# A nanobody against the S-protein homolog of Turnera subulata

A phenylalanine sits amid the β-strands that form this binding site on the S-protein homolog of Turnera subulata. Around its ring lie small and aliphatic residues, a lysine and a pair of aspartates.

Target sequence: MTAAQVAQPEDANPNFLILAPMKVYVENGLENNSEFTIHCKSADDDLGVHVIKGGEKYEWRFRVNFLGTTLYFCGVSTKHGSGVYDLYDAPRDLTGMNGVVGWRYGPDY

Starting nanobody (VHH): EVQLVESGGGLVQPGGSLRLSCAASGFISSFSVLSWVRQAPGKGLEWVSYIIVSSGTINYADSVKGRFTISRDNSKNTLYLQMNSLRAEDTASYYCARLDFFTDDGDVWGQGTLVTVSS

Structure prediction before any mutation:
Amino acid sequence: MTAAQVAQPEDANPNFLILAPMKVYVENGLENNSEFTIHCKSADDDLGVHVIKGGEKYEWRFRVNFLGTTLYFCGVSTKHGSGVYDLYDAPRDLTGMNGVVGWRYGPDY
Amino acid sequence: EVQLVESGGGLVQPGGSLRLSCAASGFISSFSVLSWVRQAPGKGLEWVSYIIVSSGTINYADSVKGRFTISRDNSKNTLYLQMNSLRAEDTASYYCARLDFFTDDGDVWGQGTLVTVSS
Repeated sequence: MTAAQVAQPEDANPNFLILAPMKVYVENGLENNSEFTIHCKSADDDLGVHVIKGGEKYEWRFRVNFLGTTLYFCGVSTKHGSGVYDLYDAPRDLTGMNGVVGWRYGPDY
Repeated sequence: EVQLVESGGGLVQPGGSLRLSCAASGFISSFSVLSWVRQAPGKGLEWVSYIIVSSGTINYADSVKGRFTISRDNSKNTLYLQMNSLRAEDTASYYCARLDFFTDDGDVWGQGTLVTVSS
């Protein structure tokens, strides 16, 4: 099982997005309405454990810290396996984004 | 229970090098994130570098890329941070941390080791 990044549509006004909050989401791409749990943390925040039903997504919003080093790690677990992913990394994800980073959790190929 | 103890901090001149060590006293699962985090005086926490143990993914903050190297010695259960070409802005307390997402152990942080870069 792995998380794969979802391509995002371009915003109509990308310069305005420099001032907007960031959003990350993780879609449940598992088959047969399977659930996953997700537990995301940054240096400052523990977002807690959430159960995400098939076809749904988990999302959260934040602003990147002044140093541009905001990170979120997420542990994702199902009855069949678990993984840990760096689902937000400001050096990687801040540039060229419209303020949204999307992921889809599902089977490896 | 895991405990983390940092060492290797000190006073160094700009352009110098230091190697920080973080000795772990317990099992580090494959679902752990091992990281170095720093806090400059009067500032918030800044992630410096991390390893996702299961995948071997390593990453660095832009401010330290090319100068700092994270590594592990599994036989010694120790995480390292090699810091080269040190600058005044690298002055901070450096903490080693283990994040865990699937056990009741919670996150573990060391006590920190102070690095001062000054003439």

Every structure here is generated by a model, and every effect on binding is predicted from those structures rather than measured. Numbering is sequential along each chain and follows no antibody scheme.

That phenylalanine, target F73, is initially surrounded by binder V33 from CDR1, Y50 and I52 from CDR2, and L99 and F101 from CDR3. Binder D107 forms a salt bridge with target K41. Each trial makes one or more swaps in the working design, the best nanobody so far, and is judged against it.

## Trial 1: D100Q

D100Q, in CDR3, is predicted to bind better and enters the working design. Both residues hydrogen-bond to target K41 through their backbone. The change appears nearby, where binder F102 leaves target S82, meets T37 and I38, and gains a backbone hydrogen bond to H39. Removing the charge may let the loop settle differently, outweighing lost contacts with target V84 and L67 elsewhere.

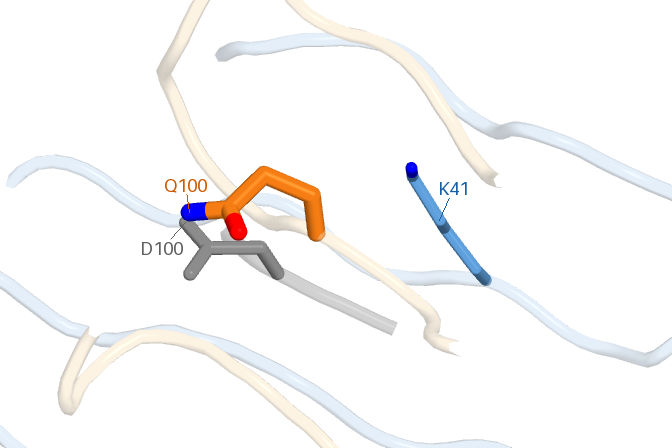
D100Q beside target K41, with the old side chain in gray, the new one in orange and the target in blue. Each close-up shows one of several predicted models, with close polar atoms joined by dashes; the text counts only contacts that most of the models share.

## Trial 2: F101D

F101D underperforms severely in silico and is dropped. In the working design, this CDR3 ring lies against target H39, K41, F73, C74, G75 and V84, whereas the variant cannot be placed reliably. Aspartate probably covers too little of this largely nonpolar patch, and its charge would be costly to bury.

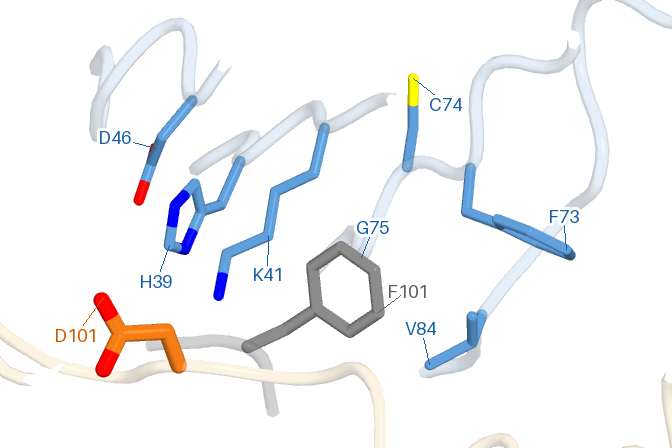
F101D laid onto the earlier pose, among target residues including H39, K41, F73 and V84.

## Trial 3: Q100F

For Q100F the predicted effect is negative, so glutamine stays. The backbone hydrogen bond to target K41 survives, as expected of a bond that uses no binder side chain. Binder F31 even gains contact with target G83 and V84, which leaves the decline unexplained by the contacts.

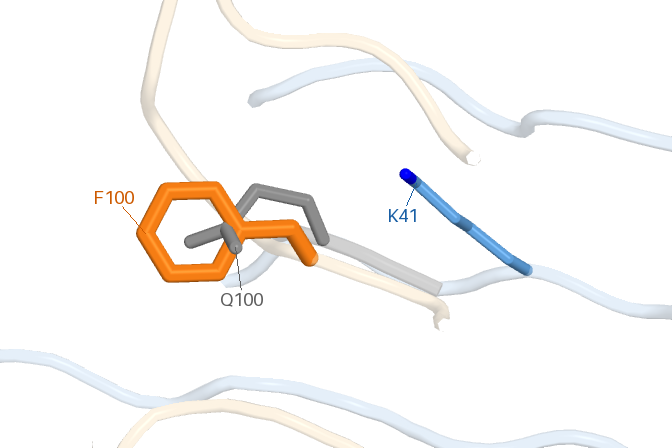
Q100F next to target K41.

## Trial 4: F31N+S54R+Q100D

With F31N+S54R+Q100D, the modelled interface deteriorates sharply, and none of the swaps is kept. In CDR1, F31 rests on target S82, while asparagine only grazes S82 and V84. Position 54 in CDR2 makes marginal contact as either serine or arginine.

Restoring D100 preserves the backbone bond to target K41, but binder F102 slips from target T37 and I38 back toward S82. This partial reversal of trial 1 may contribute, though the swaps cannot be judged separately.

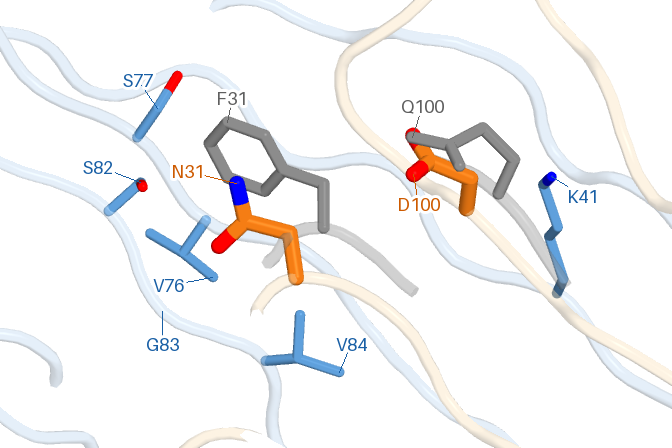
F31N and Q100D, with target residues including K41, S82 and V84.

## Trial 5: F31L+L99M

F31L+L99M outperforms the working design in silico, and both swaps are carried forward. Leucine 31 touches target S82, G83 and V84, where the ring reached only S82. Methionine 99 keeps the contact with target F73 and extends to K41. Binder S54 also gains a hydrogen bond to the backbone of target V84, while binder D107 loses its packing against target K41 but keeps the salt bridge.

Leucine may fit the strand more closely, and flexible methionine could suit the hydrocarbon stem of the lysine. Either or both could account for the gain.

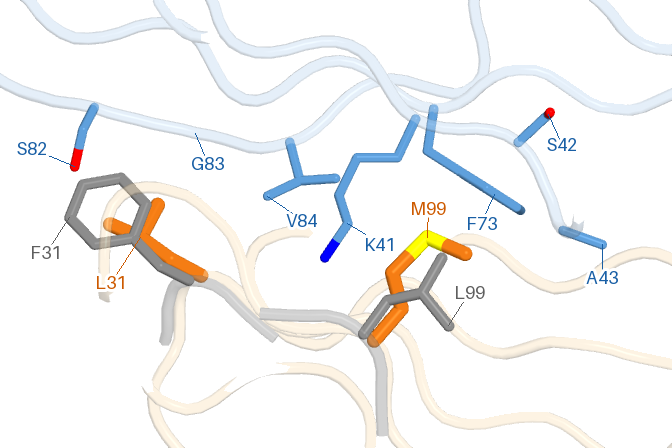
F31L and L99M, with target residues including K41, F73, S82, G83 and V84.

## Trial 6: S54G+F102Y

S54G+F102Y is predicted to bind much worse and is set aside. Glycine removes the hydroxyl that bonds to the backbone of target V84. Tyrosine adds a hydroxyl to a CDR3 ring already nestled among target T37, I38, H39, V49, G75, V76 and S77. No dependable binding geometry emerges, and this trial alone cannot divide the loss between the swaps.

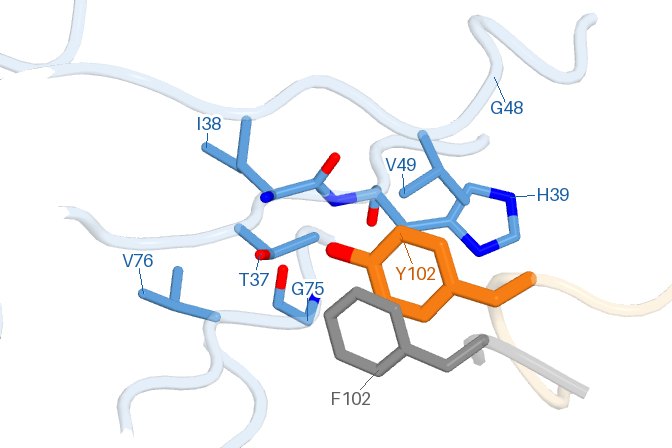
F102Y laid onto the earlier pose, near target residues including T37, H39, V49 and G75.

## Trial 7: F102Y

F102Y alone has a negative predicted effect, and phenylalanine remains. Tyrosine occupies much the same patch and forms hydrogen bonds with the target backbone at T37, I38, H39 and G75, but it loses contact with V76. The new bonds may fail to repay the cost of stripping water from the hydroxyl and making room for it.

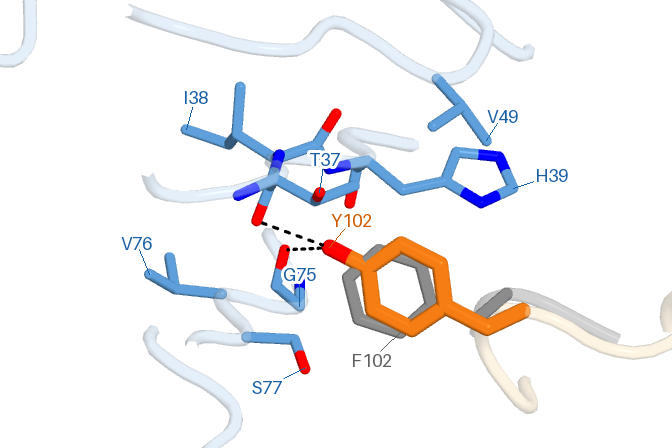
F102Y among target T37, I38, H39, V49, G75, V76 and S77.

## Trial 8: L31F+S32N+Y50G

L31F+S32N+Y50G underperforms by a wide margin in silico and is discarded. The variant has no trustworthy pose, so only the old contacts offer clues. Binder L31 lies along target S82 to V84, and binder S32 merely brushes target V84. Binder Y50 covers target L71, F73 and D86 while hydrogen-bonding to D86 and D89. Losing both its ring and its hydroxyl is a plausible cause, but that swap is not isolated.

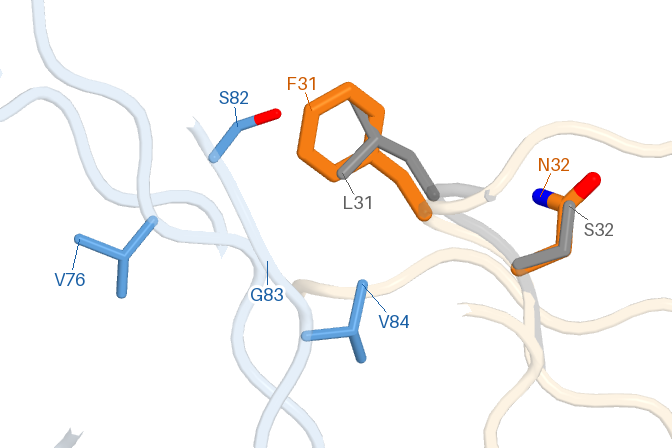
L31F and S32N laid onto the earlier pose, beside target V76, S82, G83 and V84.

## Trial 9: I52P

The predicted effect of I52P is strongly negative, and the working design stands. This CDR2 isoleucine spans target F73, V84, Y85 and D86, and with proline the model finds no convincing arrangement. Proline has less reach, lacks a backbone NH and restricts the chain, so it may disturb both the packing and the shape of CDR2.

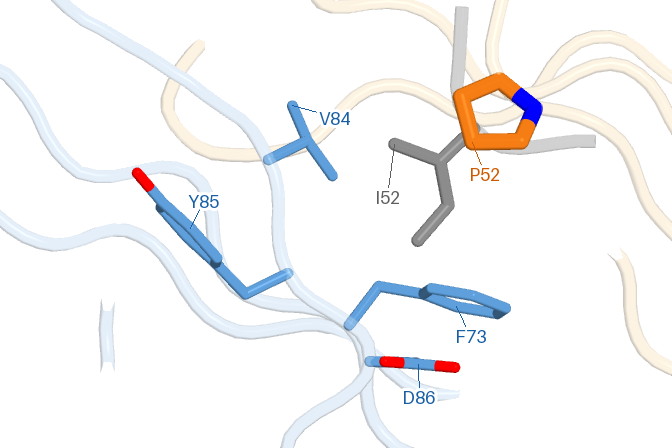
I52P laid onto the earlier pose, with target F73, V84, Y85 and D86.

## Trial 10: S54G

S54G leaves predicted binding essentially unchanged, and serine is retained. Glycine gives up the hydrogen bond to the backbone of target V84 and makes no lasting contact of its own. That bond seems to be worth little, perhaps because water can replace it. Neither S54G nor F102Y alone matches the large loss in trial 6, which suggests that they do more harm in combination.

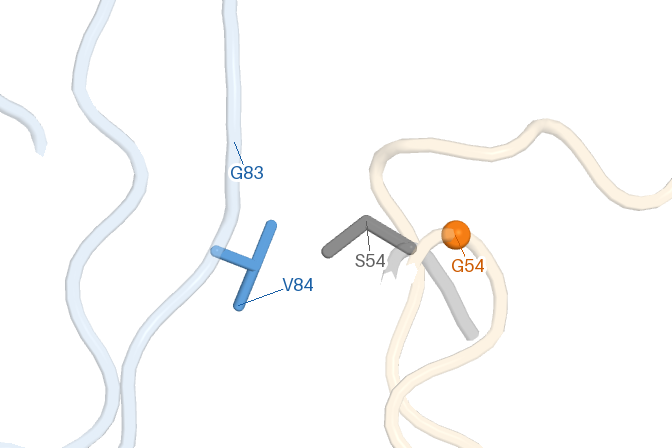
S54G beside target G83 and V84.

## Trial 11: F102I

With F102I, the nanobody is predicted to bind far worse, and the swap is rejected. Isoleucine holds none of the ring's contacts steadily, and the backbone bond to target H39 disappears. Binder S54 also loses its bond to target V84, and binder M99 its contact with target K41. Hydrophobicity alone appears insufficient here, as a short, β-branched side chain cannot reproduce a broad, flat ring.

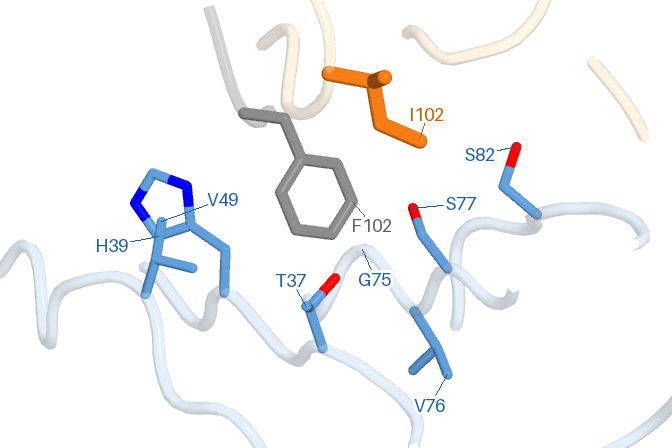
F102I, with target residues including T37, H39, V49 and S77.

## Trial 12: S30H+N59Q+D107Q

With S30H+N59Q+D107Q, the modelled interface improves, and all three swaps join the working design. In CDR1, S30 only skims target V84, whereas the longer histidine hydrogen-bonds to target S82. Binder S54 also gains contact with target G83.

The other swaps give up polar interactions. Q59 in CDR2 loses the asparagine's hydrogen bond to target D89 and stays on the fringe of D86 and D89. Q107 in CDR3 loses the salt bridge to target K41 and has no stable partner. The histidine bond may drive the gain, or the lost interactions may have been worth little, but the trial cannot separate these possibilities.

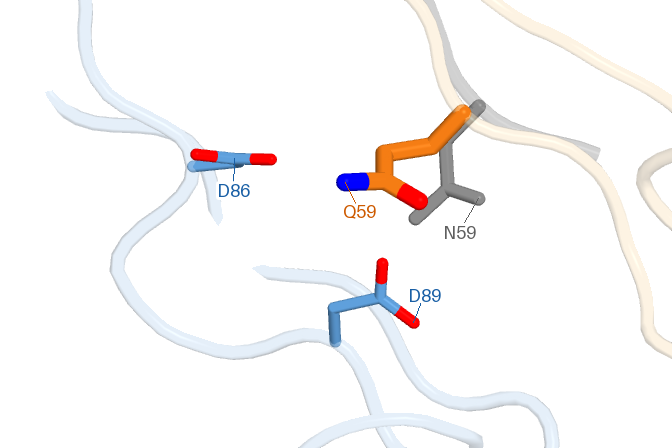
N59Q near target D86 and D89.

## Trial 13: H30N+I52Y+F102N

H30N+I52Y+F102N underperforms heavily in silico and is not adopted. The swaps alter the histidine that bonds to target S82, put a bulkier residue against target F73 and V84 to D86, and remove the ring beside target H39 and V49. The resulting pose is too uncertain to interpret. Crowding at binder position 52 and lost packing at 102 are both plausible contributors.

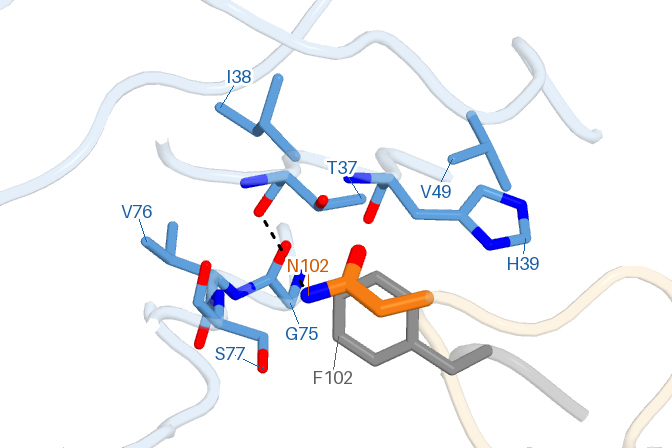
F102N, with target residues including T37, H39, V49 and V76.

## Trial 14: H30S+L31N+V33L

H30S+L31N+V33L is predicted to bind worse, leaving the working design as it is. Serine 30 loses the hydrogen bond to target S82. Asparagine 31 forms its own bond to that residue but gives up leucine's packing along target S82 to V84.

Leucine 33 touches target F73 as valine does, yet binder I52 loses contact with that ring, possibly displaced by its larger neighbour. Binder S54 also lets go of target G83 and V84. Looser packing overall may explain the result.

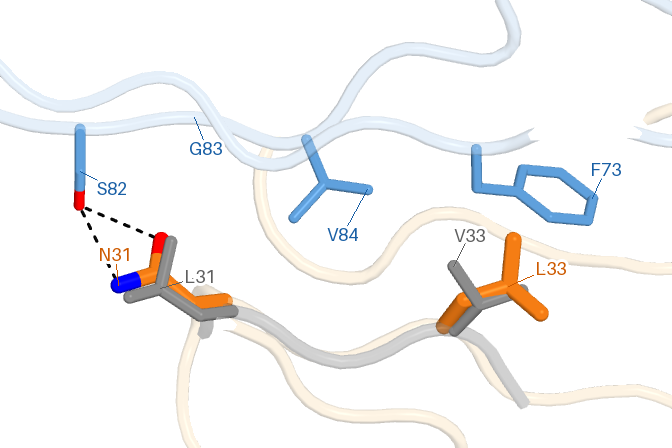
L31N and V33L, with target F73, S82, G83 and V84.

## Trial 15: F102S

F102S makes the modelled interface deteriorate greatly and is dropped. Serine keeps neither the ring's packing nor the backbone bond to target H39. The nanobody shifts on the target, and binder S54 parts from target G83. The ring therefore appears to help fix the orientation of the whole binder.

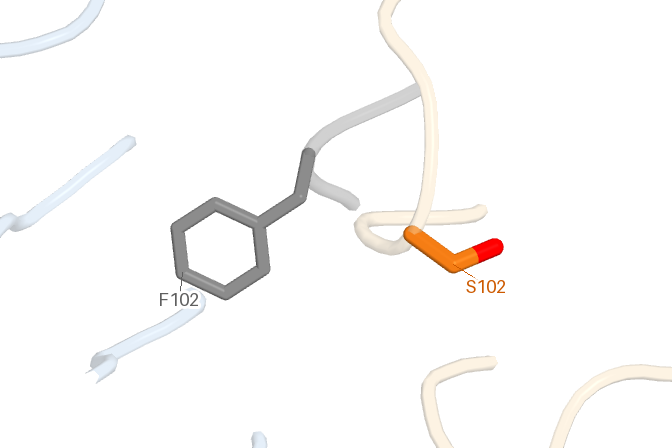
F102S with the old binder laid onto the new pose, where no target residue is close enough to be drawn.

## Trial 16: Q59K+F102N

For Q59K+F102N the predicted effect is strongly negative, and neither swap is kept. Asparagine 102 retains the backbone bond to target H39 and adds a hydrogen bond to S77, but the ring's packing is gone. Lysine 59 might be expected to pair with target D86 or D89, which glutamine lightly touches. It instead lies near target R92, a like charge, and binder Y50 loses its bond to target D89. Repulsion and lost packing probably both count, in unknown proportion.

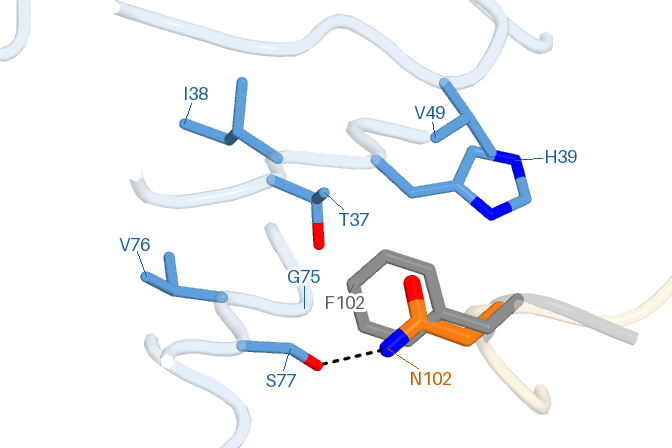
F102N among target T37, I38, H39, V49, G75, V76 and S77.

## The final design

The best design is the one from trial 12, which differs from the start by S30H+F31L+N59Q+L99M+D100Q+D107Q. It is predicted to bind far better than the starting nanobody, and its interface is modelled with confidence.

Final sequence: EVQLVESGGGLVQPGGSLRLSCAASGFISHLSVLSWVRQAPGKGLEWVSYIIVSSGTIQYADSVKGRFTISRDNSKNTLYLQMNSLRAEDTASYYCARMQFFTDDGQVWGQGTLVTVSS

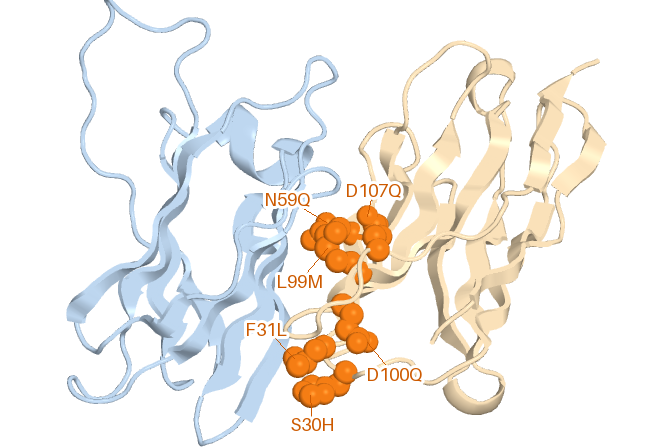
The whole final complex, with the target in pale blue, the binder in pale orange and the side chains that differ from the start as orange spheres.

## What this target wants from a binder

The predictions favor phenylalanines at binder positions 101 and 102. The first covers the patch around target F73, and the second lies across target T37 to H39, V49 and G75 to S77. In CDR2 they favor isoleucine over proline at 52, and probably tyrosine at 50, whose ring and hydroxyl suit target F73 and the nearby aspartates. Binder V33 adds contact with target F73, and framework W47 meets target T69, L71 and P91.

Around this core, glutamine is preferred to aspartate or phenylalanine at binder position 100. The favored combination also has a hydrogen-bonding histidine at 30, nonpolar leucine at 31, methionine at 99 and neutral glutamines at 59 and 107, although these are supported only by grouped swaps. The binder's S54 hydroxyl and its salt bridge to target K41 appear dispensable.

The predictions disfavor aspartate at 101, proline at 52 and smaller side chains at 102, where even tyrosine falls short. A positive charge at 59 is suspect because of target R92. Above all, they argue against trading close aromatic packing for extra hydrogen bonds.